# Shaping a minibinder against an ArsR family regulator

The surface covered by this 94-residue minibinder was a hydrophobic groove of helices and strands, edged by lysines and arginines, on an ArsR family regulatory protein from Aliicoccus persicus.

Target sequence: MKKCLIINDIDVLKSVSNPFRLDLIRRLFIEPKTGQMLADEMQLPRSKIHYHLNILITHGIIKICYEKKIKNIIHKYYAPTAQSLAVDEQILNYAINKQRKRHEP

Starting binder: SLLEIFREIKAALGEGSPETIIRLLERLPAESEEEAFEDEDDDEETFFLAFATFSLYQRFYLRPPFPEDDEEGERSIEEARAALELYLEYIEPQ

Predicted structure:
């Protein structure tokens, strides 16, 4: 398992940092969970949960880590692809430069 | 509102109240459900919102807990505070 996933694309940062998607990531950092488990915890429809999960999978933030068969139904468990997330130094520099421009007439 | 939550988090950061910050962060998804920033785009407000939100989650959820007075923990709090201040300065009238 990767120690840290570095986000170095501003568009990826914007997409991942939606509070719903960050909340999904937070819950998955605790333990692998199915879409139904997440829907129950957040009291949201499964379709809404899977919409966000698919976006996170597309960005490589999470993955399906294993499947479990319960009463002939396959349940997919999601988990983070890394032990932690961070932003790249370039994004930090971008934010600092934007702040300086606002304070320099 | 989302703005009120961020202002409360800023105050809680100054007081060193992680339990209060965690409670406030748990409210963010409900307060932002109707926000459509994620699909629109490419403006500075969306970036500052994303950066502030990510930095707070990173400090409190997406990293192992730090011992008190740890150099790394202190730096990550400063990063989260700076990101939050950038957002609040951006959206407040000048």
């Amino acid at each position: 398992m990767k120690k840290c996933l570095i986000i170095n694309d501003i568009d990826v940062l914007k997409s991942v940092s939606n509070p719903f998607r960050l909340d999904l990531i937070r819950r998955l950092f605790i333990e692998p969970k199915t879409g139904q488990m997440l829907a129950d915890e957040m009291q949201l429809p499964r379709s809404k949960i899977h919409y966000h999960l698919n976006i996170l999978i597309t960005h490589g933030i999470i993955k399906i880590c294993y499947e479990k068969k319960i009463k002939n139904i396959i349940h997919k468990y999601y988990a983070p692809t890394a032990q932690s997330l961070a932003v790249d130094e370039q994004i930090l520099n971008y934010a600092i430069n934007k702040q300086r421009k606002r304070h320099e007439p | 509102s989302l703005l009120e939550i961020f202002r409360e988090i800023k105050a809680a950061l100054g007081e060193g109240s992680p339990e209060t910050i965690i409670r406030l962060l748990e409210r963010l998804p409900a307060e932002s459900e109707e926000e459509a920033f994620e699909d629109e785009d490419d403006d500075e407000e969306t970036f500052f919102l994303a950066f502030a939100t990510f930095s707070l989650y990173q400090r409190f959820y997406l990293r192992p807990p730090f011992p008190e007075d740890d150099e790394e923990g202190e730096r990550s709090i400063e990063e989260a505070r700076a990101a939050l201040e950038l957002y609040l300065e951006y959206i407040e009238p000048q």

The binder's third helix lay along the groove, against target I7, L13, L85 and V87. Its second helix and the following loop covered the rim near target P19, while its fourth helix reached target R102.

All structures and binding changes here were computed predictions, not experimental observations. Each variant was built on the template, the best design up to that point. Residues are the binder's unless marked as the target's.

## The groove and its rim

The first variant combined P29I, E33W and Y57D, and was predicted to bind far worse. P29 had rested on target F20 and D23, E33 had paired with target K48, and Y57 had covered target L22. The variant could not be placed reliably, so the cost of a charge beside that leucine was only a possible explanation.

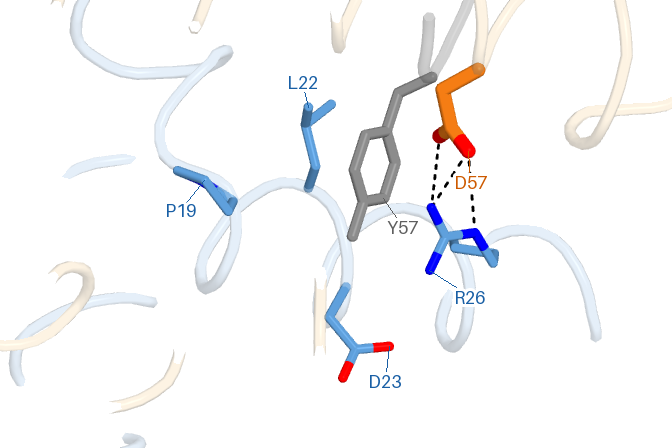
Y57D near target P19, L22, D23 and R26, with the old side chain gray, the new one orange and target residues blue. Only one of the repeated predictions is pictured each time, with dashes for its possible hydrogen bonds; the text counts only contacts that most of the models share.

With F54W, Y57S and E89Y, the modelled interface deteriorated sharply. F54 had filled the groove, and E89 had hydrogen-bonded to target Q99 and H103. No dependable structure emerged, but tryptophan may have crowded the groove while serine left target L22 exposed.

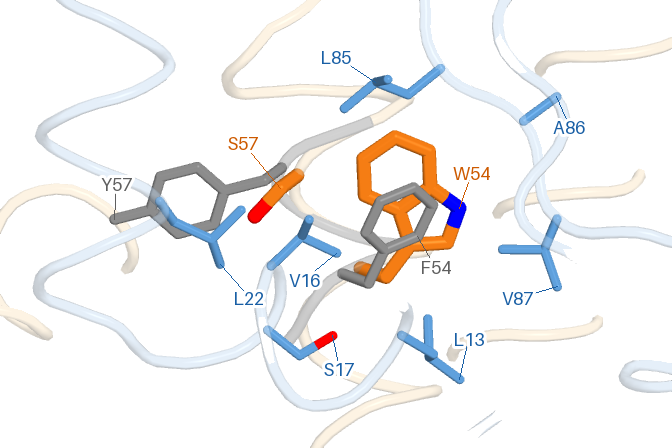
F54W and Y57S among target L13, L22, L85 and V87.

L28F, E33R and A50V together underperformed in silico. Reversing the charge at position 33 removed the salt bridge to target K48, a plausible cause. V50 touched target L13 and K14 but lacked alanine's backbone hydrogen bond to target S17, and position 28 still only grazed target P19.

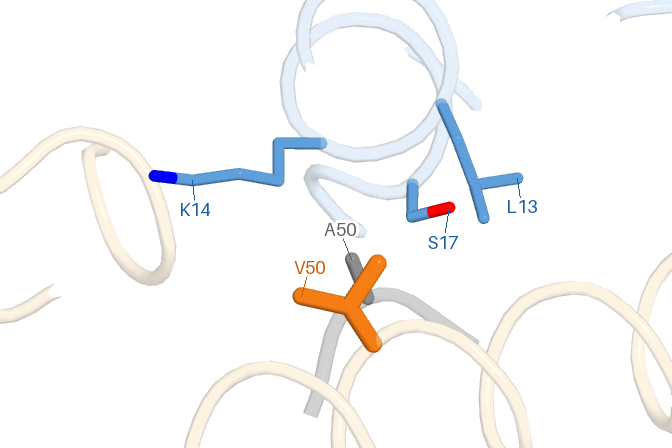
A50V beside target L13, K14 and S17.

Pairing P29M with D42G improved the modelled interface. The longer, flexible methionine kept proline's contacts with target F20 and D23 and also reached target P19. Glycine gave up a salt bridge to target K14, but D39 took it over. Either substitution could have helped, and both entered the template.

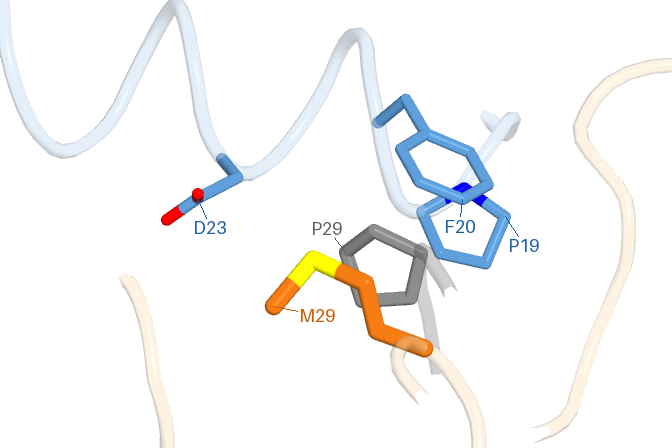
P29M against target P19, F20 and D23.

The variant carrying F51L, Q58N and Y90F was predicted to bind better and became the template. In the groove, L51 kept target L13 and L92 while trading target I91 and A95 for V87. The shorter N58 preserved a hydrogen bond to the backbone of target L85, and F90 still leaned on target R102, without the earlier backbone hydrogen bond. Smaller side chains may have let the helices settle, since L62 also gained contact with target F29, and L86 with target I96.

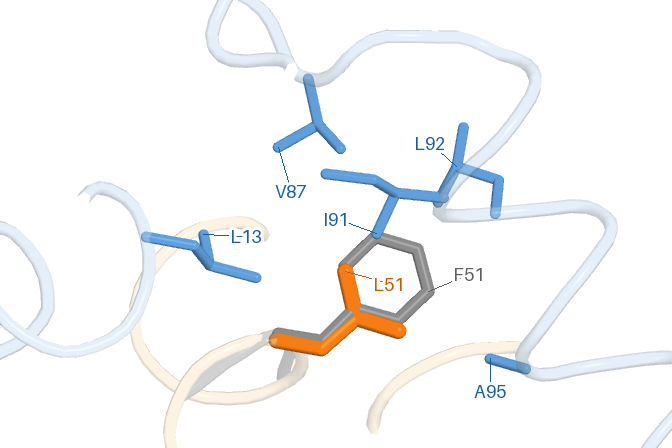
F51L amid target L13, V87, I91, L92 and A95.

E15A, E44D and Y61I left predicted binding about level and were not kept. Position 15 made no lasting contact, and D44 retained the salt bridge to target K98. I61 stayed on target R26 but lost tyrosine's hydrogen bond to target D23, perhaps offset by new packing elsewhere.

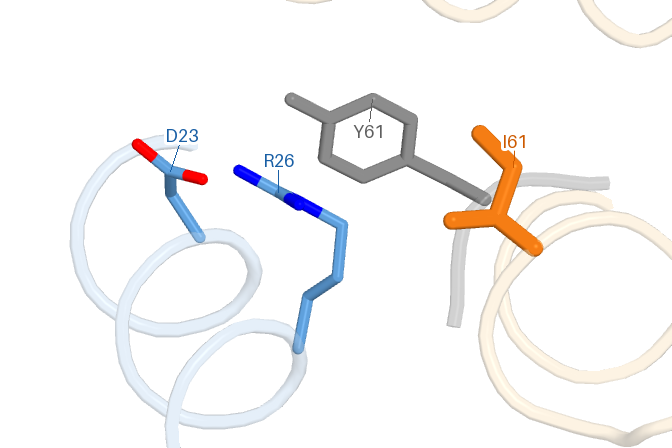
Y61I next to target D23 and R26.

## The groove floor and flanking helices

Introducing E44L, F54L and E79I made the modelled interface deteriorate greatly. L54 still touched target L13 and V87 but no longer reached target I7, V16, L85 or A86, suggesting an underfilled groove. L44 could not form the salt bridge to target K98, and I79 only brushed target L92, where glutamate had packed.

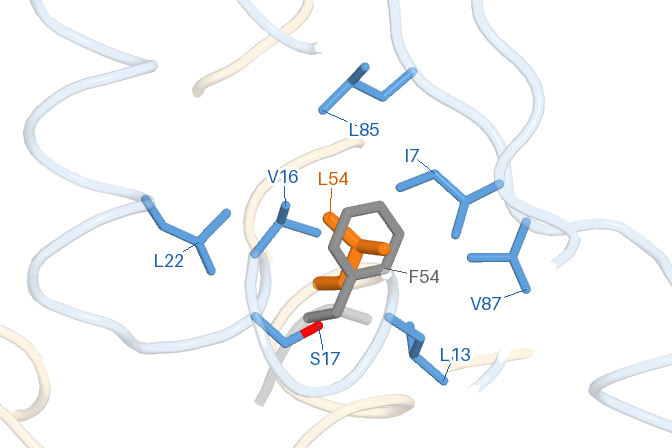
F54L with target I7, L13, V16, L85 and V87.

T46E, A50W and L62V performed much like the template in silico, so it stayed. The large W50 spread onto target I10 and kept the backbone hydrogen bond to target S17, implying room at this edge of the groove. Meanwhile, position 46 lost contact with target K14, and position 62 with target R26.

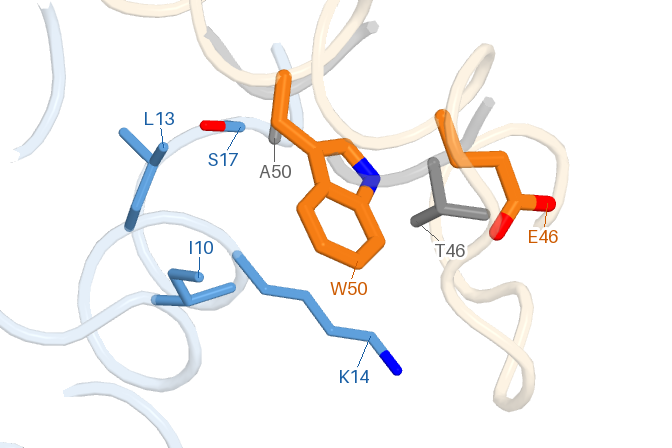
A50W and T46E near target I10, L13, K14 and S17.

In the fourth helix, E79S, L86E and F90M brought no clear change in predicted binding and were set aside. S79 hydrogen-bonded to the backbone of target L92. E86 exchanged leucine's packing on target A95, I96 and Q99 for contact with target K98 and a salt bridge to target R102, which position 90 no longer held. Gains and losses apparently balanced.

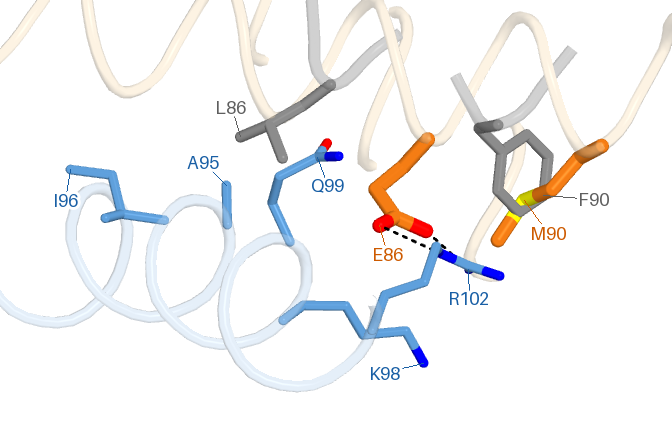
L86E and F90M along target A95, I96, K98, Q99 and R102.

A variant with F54W, L62E and L86E underperformed severely in silico. Its placement was too uncertain to read contacts from. Because L86E had been tolerated before, suspicion fell on the bulkier W54 and on the charge replacing L62, which had packed against target L22, R26 and F29.

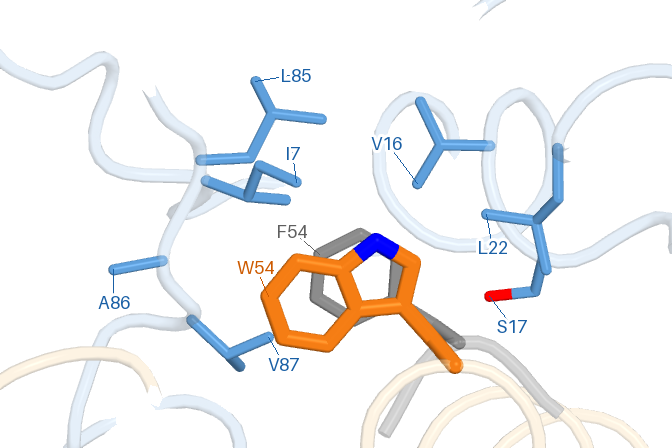
F54W facing target I7, V16, L85, A86 and V87.

Far worse binding was predicted for T53E, F54L and Y61D. Again no trustworthy complex resulted. Besides shrinking F54, the variant put acids where T53 had touched target S17 and P19 and where Y61 had bonded to target D23, which could have repelled D61.

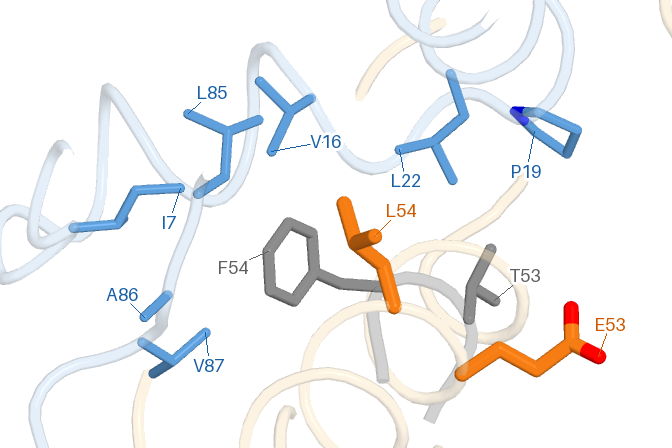
F54L and T53E near target V16, P19, L22 and L85.

## The binder's loop and third helix

After F37N and Y57N, the modelled interface deteriorated. F37 had lain over target N18 and P19, whereas N37 found no stable partner. N57 kept target L22 but lost target P19. Aromatic rings stack well on proline, and small amides probably covered it poorly.

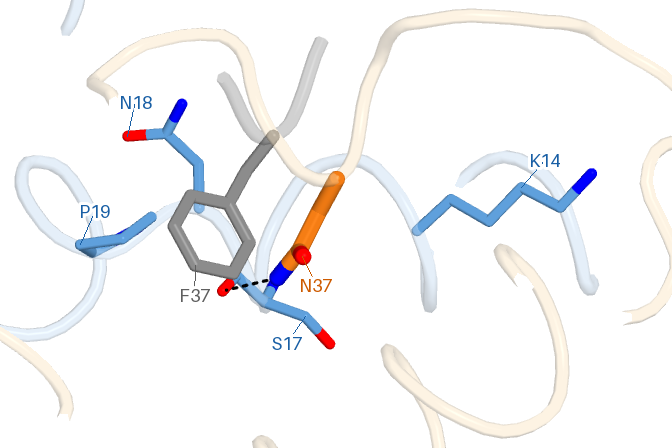
F37N by target K14, S17, N18 and P19.

E34Y with F54M was predicted to bind worse. Y34 lost glutamate's hydrogen bond to target H52, its backbone bond to target N18 and its packing on target F20. M54 reached much of the groove and added target L22, but missed target V16 and A86. Either change could have been responsible.

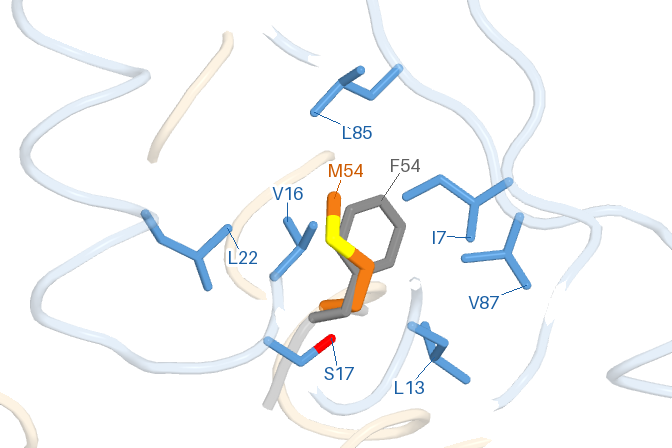
F54M surrounded by target I7, L13, V16, L22, L85 and V87.

The modelled interface held steady with E44P and F90Y, and neither was adopted. Tyrosine rested on target R102 as phenylalanine had. P44 gave up target K98 altogether, suggesting that this salt bridge was dispensable.

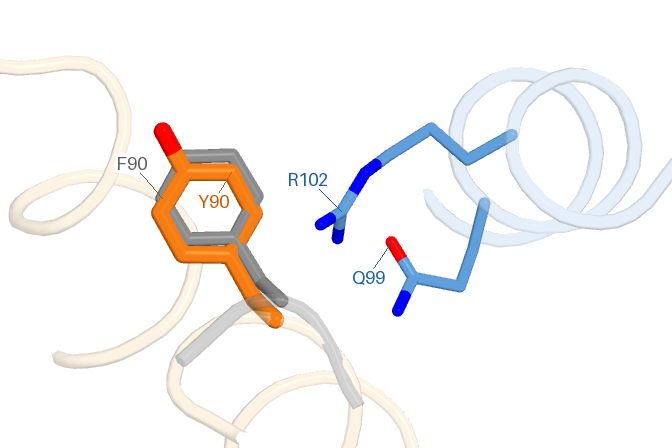
F90Y alongside target Q99 and R102.

## Charged edges of the site

Combining M29E, L51A and Y57G gave a variant that underperformed in silico. E29 kept methionine's packing partners but brought a negative charge close to target D23. A51 and G57 scarcely reached target L13 and L22, respectively, so both repulsion and lost hydrophobic contact may have contributed.

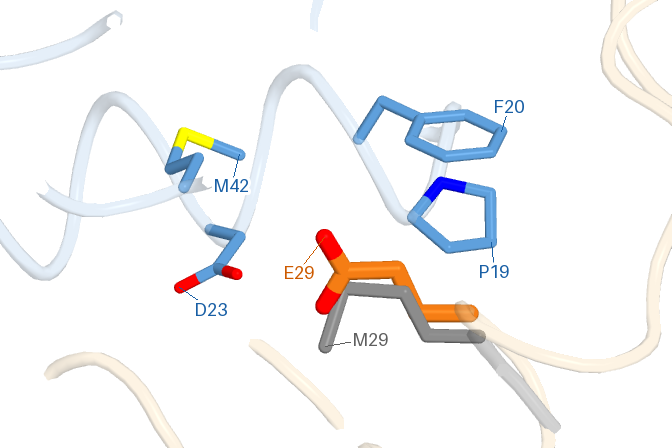
M29E near target P19, F20 and D23.

D39F and A50S made little difference to predicted binding, leaving the template in place. F39 lay against target K14 without the salt bridge, but also removed an acid from beside target D11, possibly an even trade. S50 reproduced alanine's contacts.

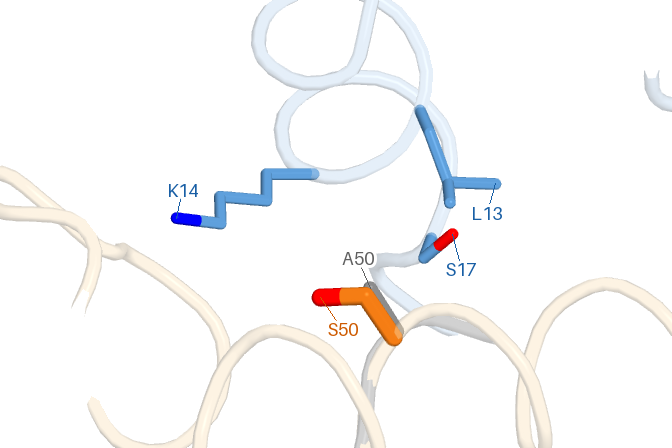
A50S with target L13, K14 and S17.

The pair E44Q and Y57W was predicted to bind worse. Q44 touched target K98 without a salt bridge. W57 kept target L22 but shifted from target P19 to R26, while T53 lost target P19 and Y61 lost its hydrogen bond to target D23. Since E44P had been tolerated, tryptophan was the likelier cause.

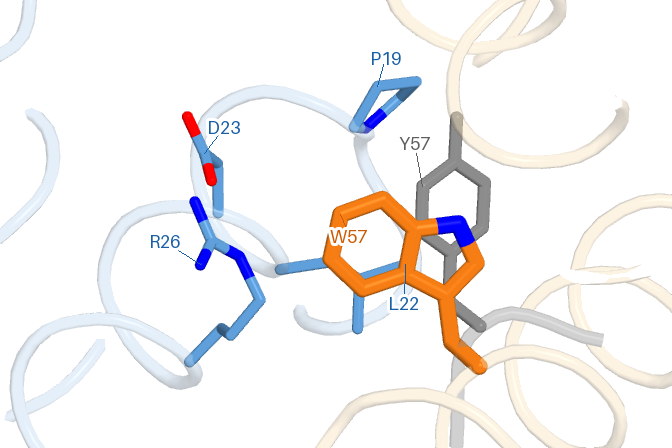
Y57W among target P19, L22, D23 and R26.

S1G and E44D roughly matched the template in silico and were not retained. Position 1 had no persistent contact before or after, and the shorter acid at 44 still paired with target K98.

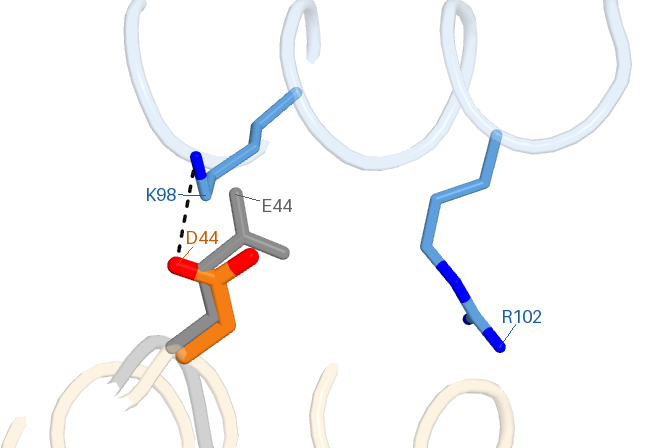
E44D beside target K98 and R102.

## The whole interface

The best design carried P29M, D42G, F51L, Q58N and Y90F, and was predicted to bind far better than the start, with a confidently modelled interface.

Final binder: SLLEIFREIKAALGEGSPETIIRLLERLMAESEEEAFEDEDGDEETFFLALATFSLYNRFYLRPPFPEDDEEGERSIEEARAALELYLEFIEPQ

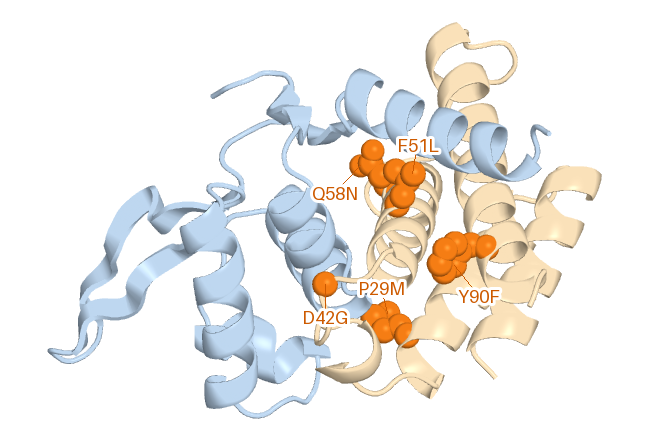
The final complex, with the target pale blue, the binder pale orange and side chains that differ from the start as orange spheres.

The predictions favored a hydrophobic helix face in the groove, formed by F47, L51 and F54, with Y57 covering target P19 and L22. Every variant replacing F54 or Y57 fared worse, whether the new side chain was larger or smaller, although neither was changed alone.

Around that core, the favored design placed nonpolar M29 and F37 on target P19, an amide at 58 against the backbone of target L85, and loop acids E34, E38 and D39 beside target H52, R21 and K14, respectively. Positions 44, 50, 86 and 90 accepted varied side chains in some combinations. The predictions argued against resizing the rings at 54 and 57, stripping hydrophobic cover from target L13, P19 or L22, and putting acids next to target D23.